How can a small helical protein grip a surface that mixes greasy side chains with charged ones? The target is fatty acid binding protein 5 from birds (Neognathae). The site spans strands, loops and a helix, and a binder must cover its hydrophobic groups without leaving its polar groups buried and unpaired.

Target sequence: MAIDAFLGKWCLVSSEGFEEYMKELGVGMAMRKMGSMAKPDVYIIQDGDTITMKTESTFKTSQFSFKLGEKFEENTLDGRKTQTLVSLKDDGSLIQEQEWDGKKTTITRKLVDGQLVVECDMNGVKCVRVYQKA

Starting binder, 87 residues: SDEFDEEKVEELEEEIEEKAEQLAEEVKSPRRKFSKKYEKIAKNGGNSSKLLELFEKNEETYEALEKQYEEIEELIEELEEEIAKQQ

This is the structural model for those sequences.
């Protein structure tokens, strides 16, 4: 399967720029503090064409299921309701585009040396979070 | 009050941190249990039906802690309202 390498449990090992990214998203100061203290685990599974990503943090859990190339409504962990599209690029990256209230953010997932590198971009404000497979 | 209160901000931040640590302690065992069950299913071929059932059960655990989340959310809202006065 084209996404097999993404499947599994991923534990956060580093985070850079997350508070700034959250601020650009419009997340309030207190929620940014809580988000910076959280140590999330991400679980990615597949059932046929359907992919499920589950994030379990200290304070909340969220999950969403989707098919590549098909738009869906996502309730994000930070409380946005977005129109989301996840696609697979020829280089193996997963690109998640979220749109809400006339705004857009892009989350890019790549596998680098066995690690899941997640880059978030909102209006040029970038965040990189790296996960290790458990 | 309509005026920015730095002491209130500090008190709210301390209370939020305390409740967050308390909640983190309460979910510690359920998170470990969930992770162990996930690993067992994944080792045995990763049955997607069993994994989705486990995911739903994990959501139920967090729903059972909803009151504690709501308390933290209320404090965060109060903190944000107080910070907004600093404009």
């Amino acid at each position: 399967m084209a996404i097999d390498a993404f499947l599994g449990k991923w534990c956060l090992v580093s985070s850079e720029g997350f508070e700034e990214y959250m601020k650009e998203l419009g997340v309030g100061m207190a929620m940014r503090k809580m988000g910076s203290m959280a140590k999330p685990d991400v679980y990615i599974i597949q059932d046929g064409d359907t992919i499920t990503m589950k994030t379990e943090s200290t304070f909340k859990t969220s999950q969403f299921s989707f098919k590549l190339g098909e738009k869906f409504e996502e309730n994000t962990l930070d409380g946005r309701k977005t129109q989301t599209l996840v696609s697979l690029k020829d280089d193996g990256s997963l690109i998640q585009e979220q749109e809400w209230d006339g705004k857009k953010t892009t989350i890019t997932r790549k596998l680098v040396d066995g690690q899941l590198v997640v880059e978030c971009d909102m209006n040029g404000v970038k965040c990189v979070r790296v996960y290790q497979k458990a | 009050s309509d005026e920015f209160d730095e002491e209130k901000v500090e008190e709210l931040e301390e209370e939020i941190e305390e409740k967050a640590e308390q909640l983190a302690e309460e979910v510690k065992s359920p998170r470990r249990k969930f992770s162990k069950k996930y690993e067992k299913i994944a080792k045995n071929g990763g049955n997607s039906s069993k994994l989705l059932e486990l995911f739903e059960k994990n959501e139920e655990t967090y729903e059972a802690l909803e009151k504690q989340y709501e308390e933290i959310e209320e404090l965060i809202e109060e903190l944000e309202e107080e910070i907004a006065k600093q404009q």

The structures and binding effects described here all come from prediction, and none has been measured. The binder meets the target with two helices. Every edit is made in the binder, and each mutant is built from and compared with the incumbent, the best design so far.

Q: In the binder's first helix, Ala20 rests against target Phe59 and Ser35 hydrogen-bonds to target Lys9. What do A20M and S35E do together?

A: Predicted binding is essentially unchanged, so the starting design stays. Met20 reaches target Met34 as well as Phe59, but Glu35 loses the hydrogen bond and sits near the target's like-charged Asp41 and Glu56. Extra packing and repulsion may cancel.

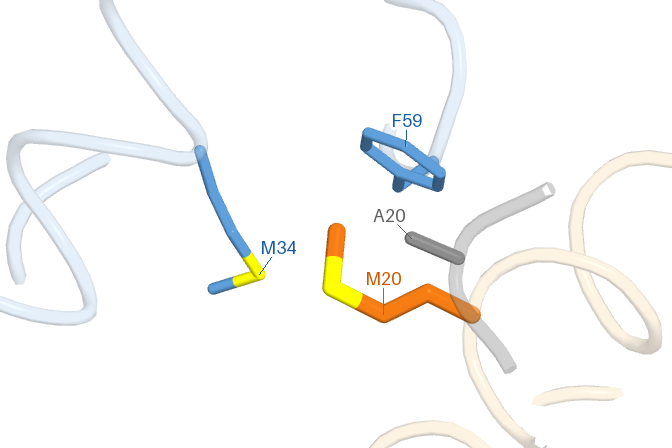
A20M beside target Met34 and Phe59, with the old side chain gray, the new one orange and target residues blue. Throughout, dashed lines are the polar contacts of just the one model drawn; some don't hold up in repeat predictions, and the text doesn't count them.

Q: Leu52, in the binder's second helix, lies against Ile45 and Thr52 on the target's strands. What follows from L52V?

A: Predicted binding is stronger, and this mutant becomes the incumbent. Val52 contacts target Asp47 instead, while binder Ala24 meets target Phe59 and binder Glu59 hydrogen-bonds to target Gln63. A few other contacts lapse. The shorter side chain may let the helices settle more comfortably.

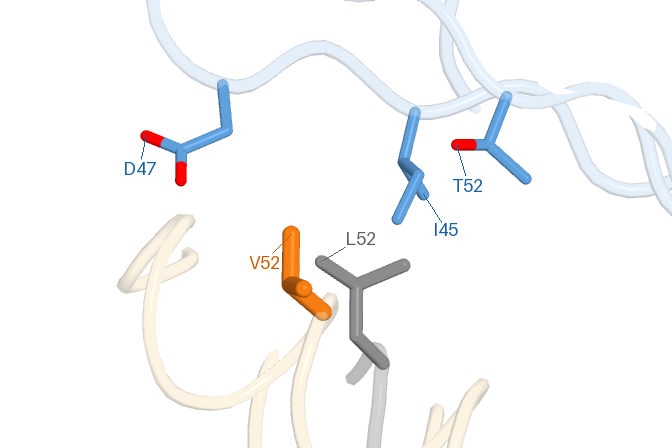
L52V with target Ile45, Asp47 and Thr52.

Q: Binder Ser48 hydrogen-bonds to target Asp47, and binder Tyr62 leans on target Thr61. How does a mutant with S48L and Y62W fare?

A: It is far less likely to bind, by the model, and is dropped. No reliable bound arrangement emerges. Leucine cannot make serine's hydrogen bond and tryptophan may crowd the target's loop, but either edit could be responsible.

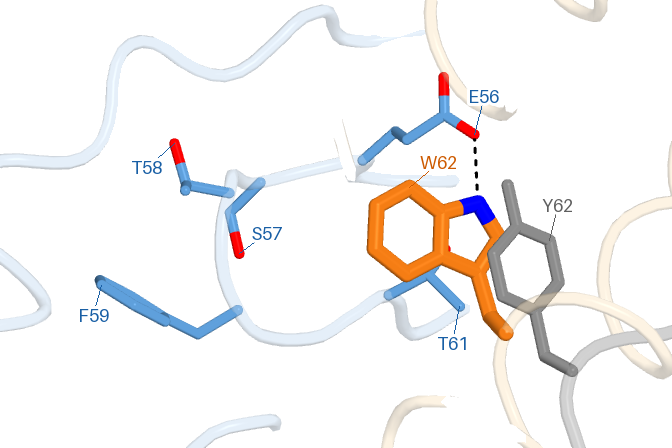
Y62W near the target stretch from Glu56 to Thr61.

Q: In the second helix, Ser49 only grazes target Asp47, and Glu66 has no lasting partner. What comes of S49K with E66N?

A: The pair is predicted to boost binding, and both edits are carried forward. Lys49 still just brushes Asp47, Asn66 lightly touches target Lys60 and Thr61, and binder Glu80 now meets target Gly28. Such faint contacts do not explain the gain or show which edit matters.

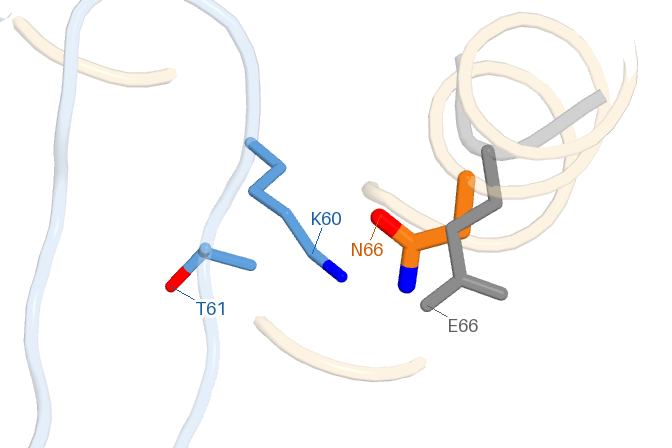
E66N beside target Lys60 and Thr61.

Q: Two rings in the first helix face the target: Phe34 covers Tyr43, Lys54 and Glu56, and Tyr38 covers Gly8, Lys9 and Tyr43. What happens with F34P and Y38K?

A: Predicted binding is much weaker, and the incumbent stands. The model cannot place this mutant with confidence. Both rings are gone, proline tends to break helices, and Lys38 would bring positive charge near target Lys9. Any of these could contribute.

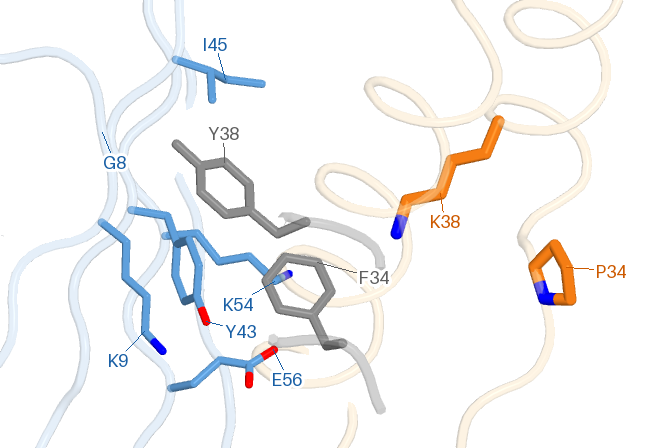
Y38K and F34P laid onto the earlier design's pose, with target Gly8, Lys9, Tyr43, Ile45, Lys54 and Glu56.

Q: Binder Ala24 touches target Phe59, while binder Glu59 forms a salt bridge with target Lys54 and contacts Gln63. What is the effect of A24Y plus E59S?

A: Predicted affinity is lower, so neither edit is kept. Tyr24 lies against target Thr58 instead, and binder Val27 also loses Phe59. Ser59 gives up the salt bridge and scarcely reaches Gln63. Crowding at the loop, the lost charge pair, or both may be to blame.

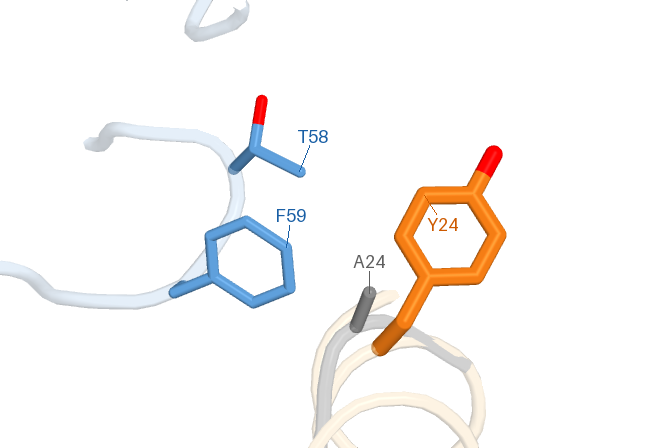
A24Y with target Thr58 and Phe59.

Q: Late in the second helix, Glu80 touches target Gly28 and hydrogen-bonds to the backbone of Met29 and Ala30. What does E80D do?

A: Predicted binding is about the same, and Glu80 stays. Asp80 adds a bond to the backbone of target Met31, and binder Leu79 and Ile83 meet target Ala30 and Met29. Acids suit the exposed backbone NH groups at the start of a helix, and here either length appears adequate.

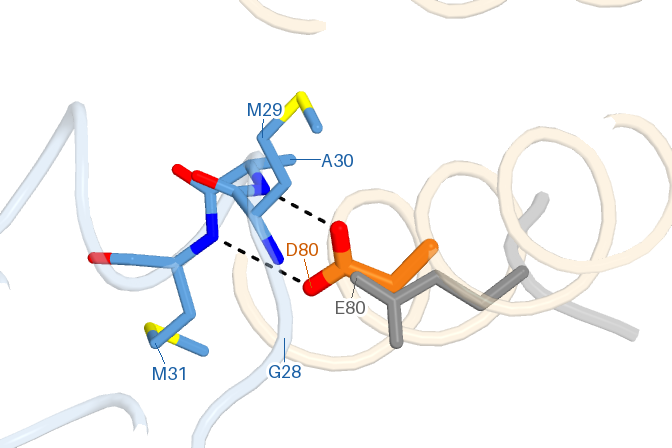
E80D against target Gly28, Met29, Ala30 and Met31.

Q: Binder Phe34 lies across target Tyr43, Lys54 and Glu56. How does F34S alone compare?

A: This edit is predicted to diminish binding and is discarded. Ser34 hydrogen-bonds to Lys54 and Glu56 but leaves Tyr43. Polar bonds that water could also supply probably cannot repay the loss of a fitted hydrophobic ring.

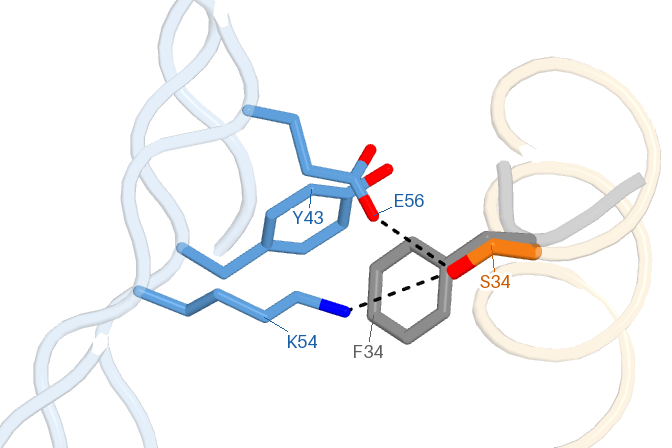
F34S with target Tyr43, Lys54 and Glu56.

Q: Asn58, in the second helix, contacts target Lys54 and hydrogen-bonds to Glu56. What about N58H?

A: The model gives much the same affinity, and Asn58 remains. His58 preserves both interactions and adds packing on target Glu56 and Thr61, while binder Lys49 pairs with target Asp47. Either polar side chain seems to serve, and more contacts need not mean a better design.

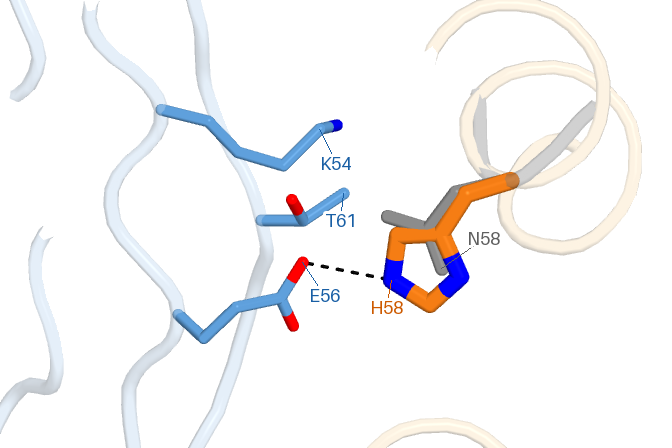
N58H beside target Lys54, Glu56 and Thr61.

Q: Binder Tyr62 rests on target Thr61, and binder Glu80 bonds to the backbone of target Met29 and Ala30. What results from Y62D with E80D?

A: Predicted binding is improved, and the incumbent takes both edits. Asp62 keeps Thr61 and forms a salt bridge with target Lys54, and Asp80 extends its backbone bonds to Met31. Binder Arg31 trades its links to target Lys39 and Asp41 for bonds to Thr58 and Thr61. Since E80D alone made little difference, the gain probably comes from the new charge pair or from the edits cooperating.

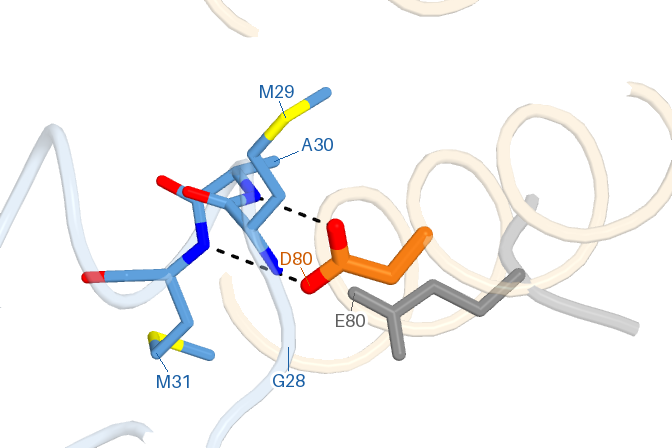
E80D with target residues Gly28 to Met31.

Q: Binder Ala20 contacts target Phe59, and binder Ser35 bonds to target Lys9. How do A20L and S35A perform?

A: Predicted binding is unchanged, or nearly so, and both are set aside. Leu20 adds target Met34, whereas Ala35 loses the hydrogen bond and only skims target Lys9 and Tyr43. As with the earlier pair here, the effects may offset each other or simply be small.

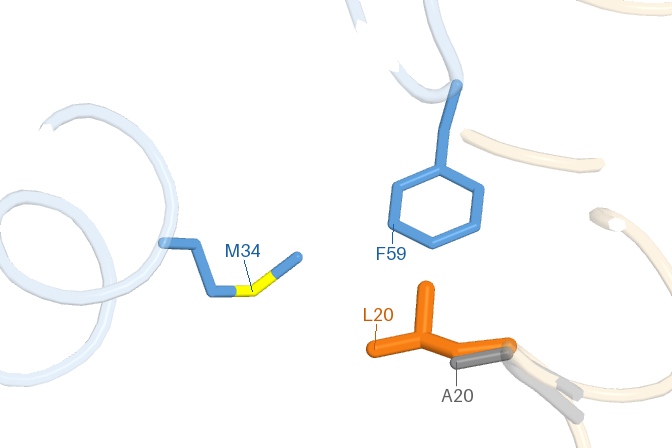
A20L with target Met34 and Phe59.

Q: Binder Tyr38 sits over target Gly8, Lys9 and Tyr43. What does removing its hydroxyl with Y38F do?

A: Predicted affinity holds level, so Tyr38 stays. Phe38 keeps all three contacts and adds target Ile45, while binder Glu59 loses its bond to target Gln63. The ring seems to do the work without the hydroxyl.

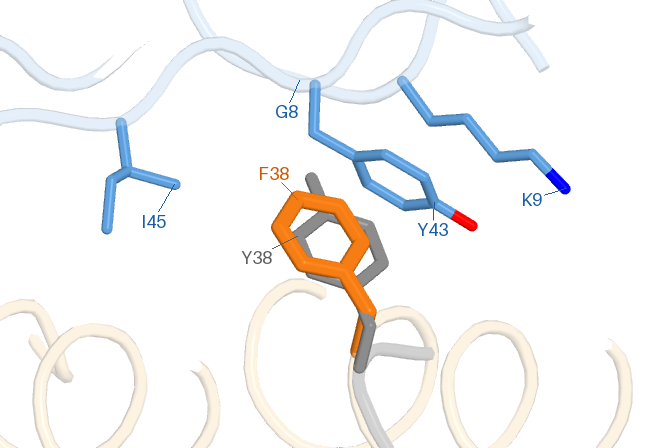
Y38F over target Gly8, Lys9, Tyr43 and Ile45.

Q: Binder Glu73, in the second helix, forms a salt bridge with target Lys60. What if E73Q accompanies Y38F, the edit to the ring over target Gly8, Lys9 and Tyr43?

A: This mutant is about as likely to bind as the incumbent, by the model, and does not replace it. Phe38 packs as it did alone, and Gln73 only brushes target Met31 and Lys60. The salt bridge appears to contribute little.

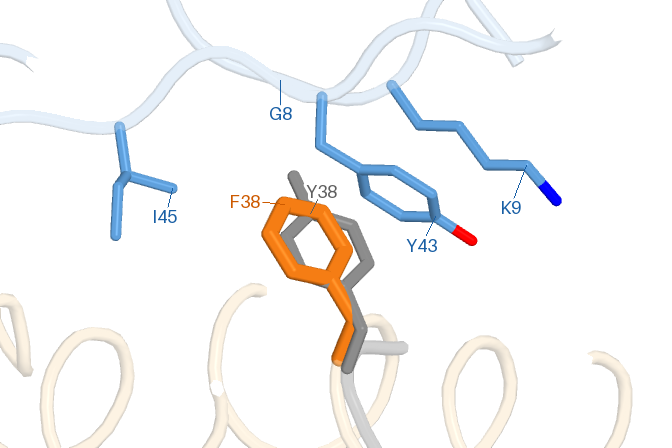
Y38F near target Gly8, Lys9, Tyr43 and Ile45.

Q: Binder Phe34 now covers target Tyr43 and Lys54, and binder Asp80 bonds to the backbone from target Met29 to Met31. What follows from F34Y with D80E?

A: Predicted affinity is far lower, and the mutant is rejected. Tyr34 adds contact with target Glu56 and a hydrogen bond to Lys54. Glu80 loses the Met31 bond, and binder Leu79 leaves target Ala30. The two acids were comparable earlier, which casts suspicion on the new hydroxyl, but Asp80 may matter more now that Asp62 is present. The contacts do not explain so large a drop.

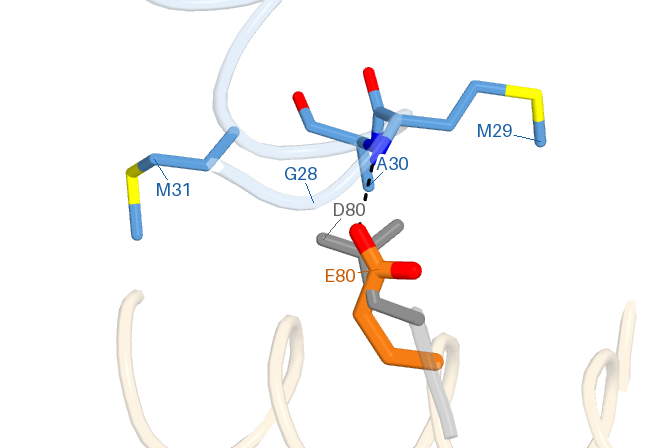
D80E against target Gly28, Met29, Ala30 and Met31.

Q: Binder Glu73 pairs with target Lys60. What does E73Q do by itself?

A: Predicted binding barely moves, and Glu73 is retained. Gln73 makes only glancing contact with target Met31 and Lys60. The bridge is perhaps exposed to water, which would screen its charges.

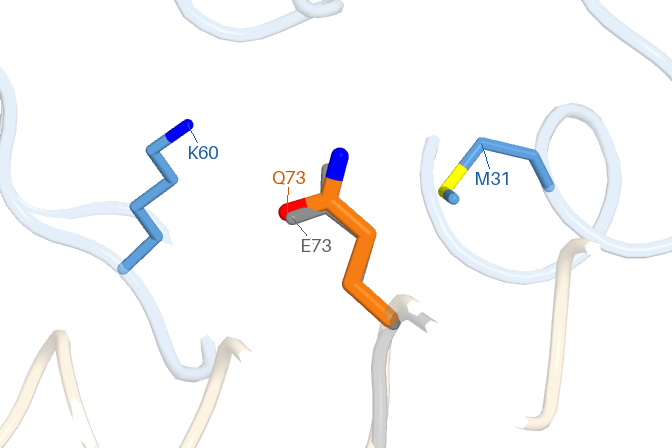
E73Q near target Met31 and Lys60.

Q: Glu77, one turn along the same helix, hardly reaches target Met31. What is the result of E77F?

A: No real change in affinity is predicted, and the edit is left out. Phe77 does settle against Met31, but one flexible methionine may bury too little of the ring to matter.

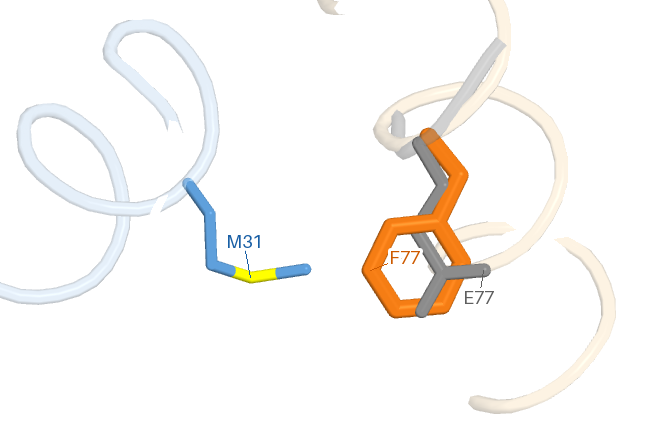
E77F beside target Met31.

Q: Ala42, in the first helix, has no consistent contact with the target. How does A42E fare?

A: Predicted binding is effectively unchanged, so Ala42 stays. Glu42 finds no partner either, and its charge presumably faces solvent.

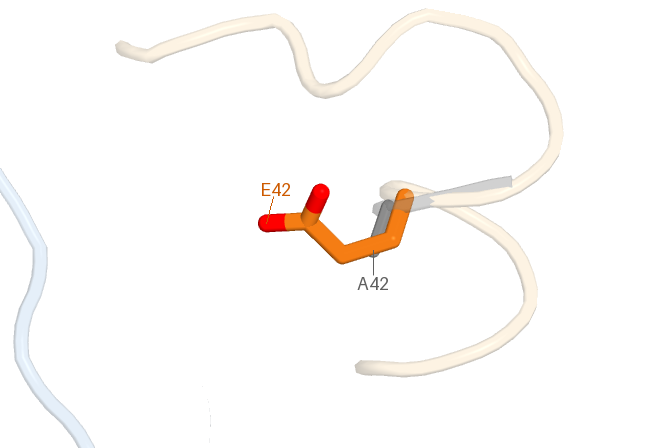
A42E, with no target residue close enough to be drawn.

Q: Tyr69, in the second helix, lies against Phe59 and Lys60 of the target's loop. What does Y69I do?

A: Predicted binding is reduced, and the incumbent keeps its tyrosine. Ile69 touches the same two residues, so lost partners are not the explanation. A flat ring probably covers the phenylalanine and the lysine's long chain better than a compact, branched side chain can.

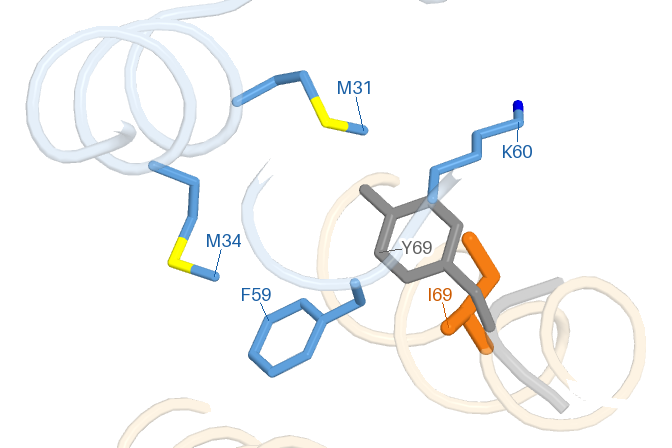
Y69I with target Met31, Met34, Phe59 and Lys60.

Q: Binder Ser48 hydrogen-bonds to target Asp47, and binder Glu73 pairs with target Lys60. What comes of S48A with E73Q?

A: Predicted affinity is about equal, and the incumbent is unaltered. Ala48 still touches Asp47 without the bond, and Gln73 again just grazes target Met31 and Lys60. Both polar links seem dispensable, suggesting that the earlier S48L and Y62W mutant suffered more from bulk than from a missing hydrogen bond.

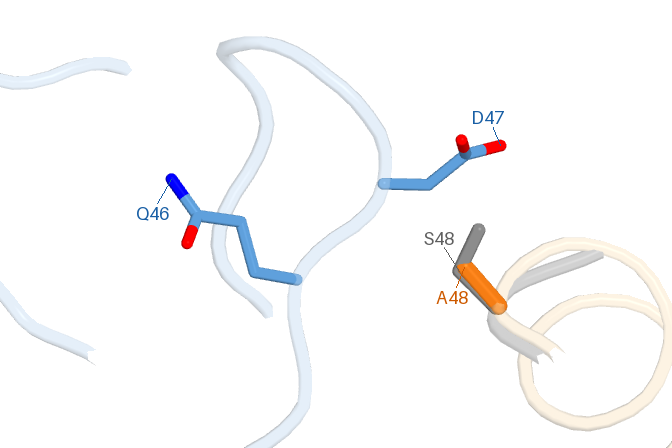
S48A beside target Gln46 and Asp47.

The best design overall carries S49K, L52V, Y62D, E66N and E80D. Its predicted binding is much stronger than that of the start, and its interface is modelled with confidence.

Final sequence: SDEFDEEKVEELEEEIEEKAEQLAEEVKSPRRKFSKKYEKIAKNGGNSKKLVELFEKNEETDEALNKQYEEIEELIEELDEEIAKQQ

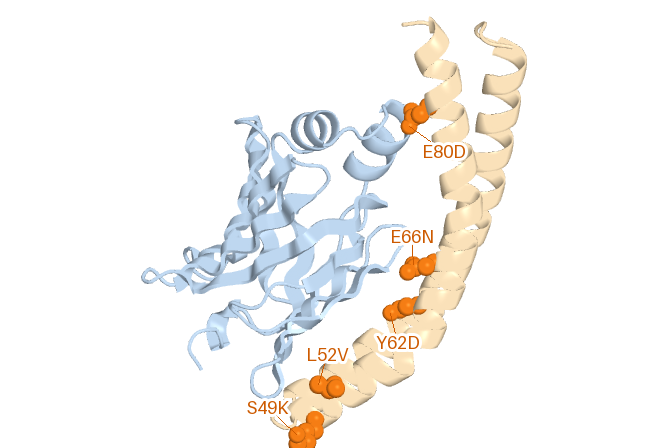
The whole final complex, with the target pale blue, the binder pale orange and side chains that differ from the start as orange spheres.

On this target, the predictions favor aromatic rings that cover the strands and the neighboring loop. Binder position 34 does best as phenylalanine over target Tyr43 and Lys54, position 38 accepts tyrosine or phenylalanine, and position 69 prefers tyrosine to isoleucine against target Phe59 and Lys60. Position 52 does better with valine than with leucine. Binder Phe55 on the strands, Leu23 on target Phe59 and Ile76 on the target's helix also pack in the model, though they were never varied.

Among polar contacts, the favored design has Asp62 facing target Lys54, Asp80 at the backbone of target Met29 to Met31, and Arg31 bonding to the target's loop. Asp62, like Lys49 and Asn66, arrives in a paired edit, so its separate share is uncertain. The polar links at binder positions 48 and 73 look optional, and larger hydrophobic residues at 20 or 77 bring no evident predicted gain.

The predictions argue against serine at binder position 34 and isoleucine at 69. With blame less certain, they also warn against proline or tyrosine at 34, lysine at 38, added bulk at 24, 48 or 62, and giving up Glu59 or Asp80.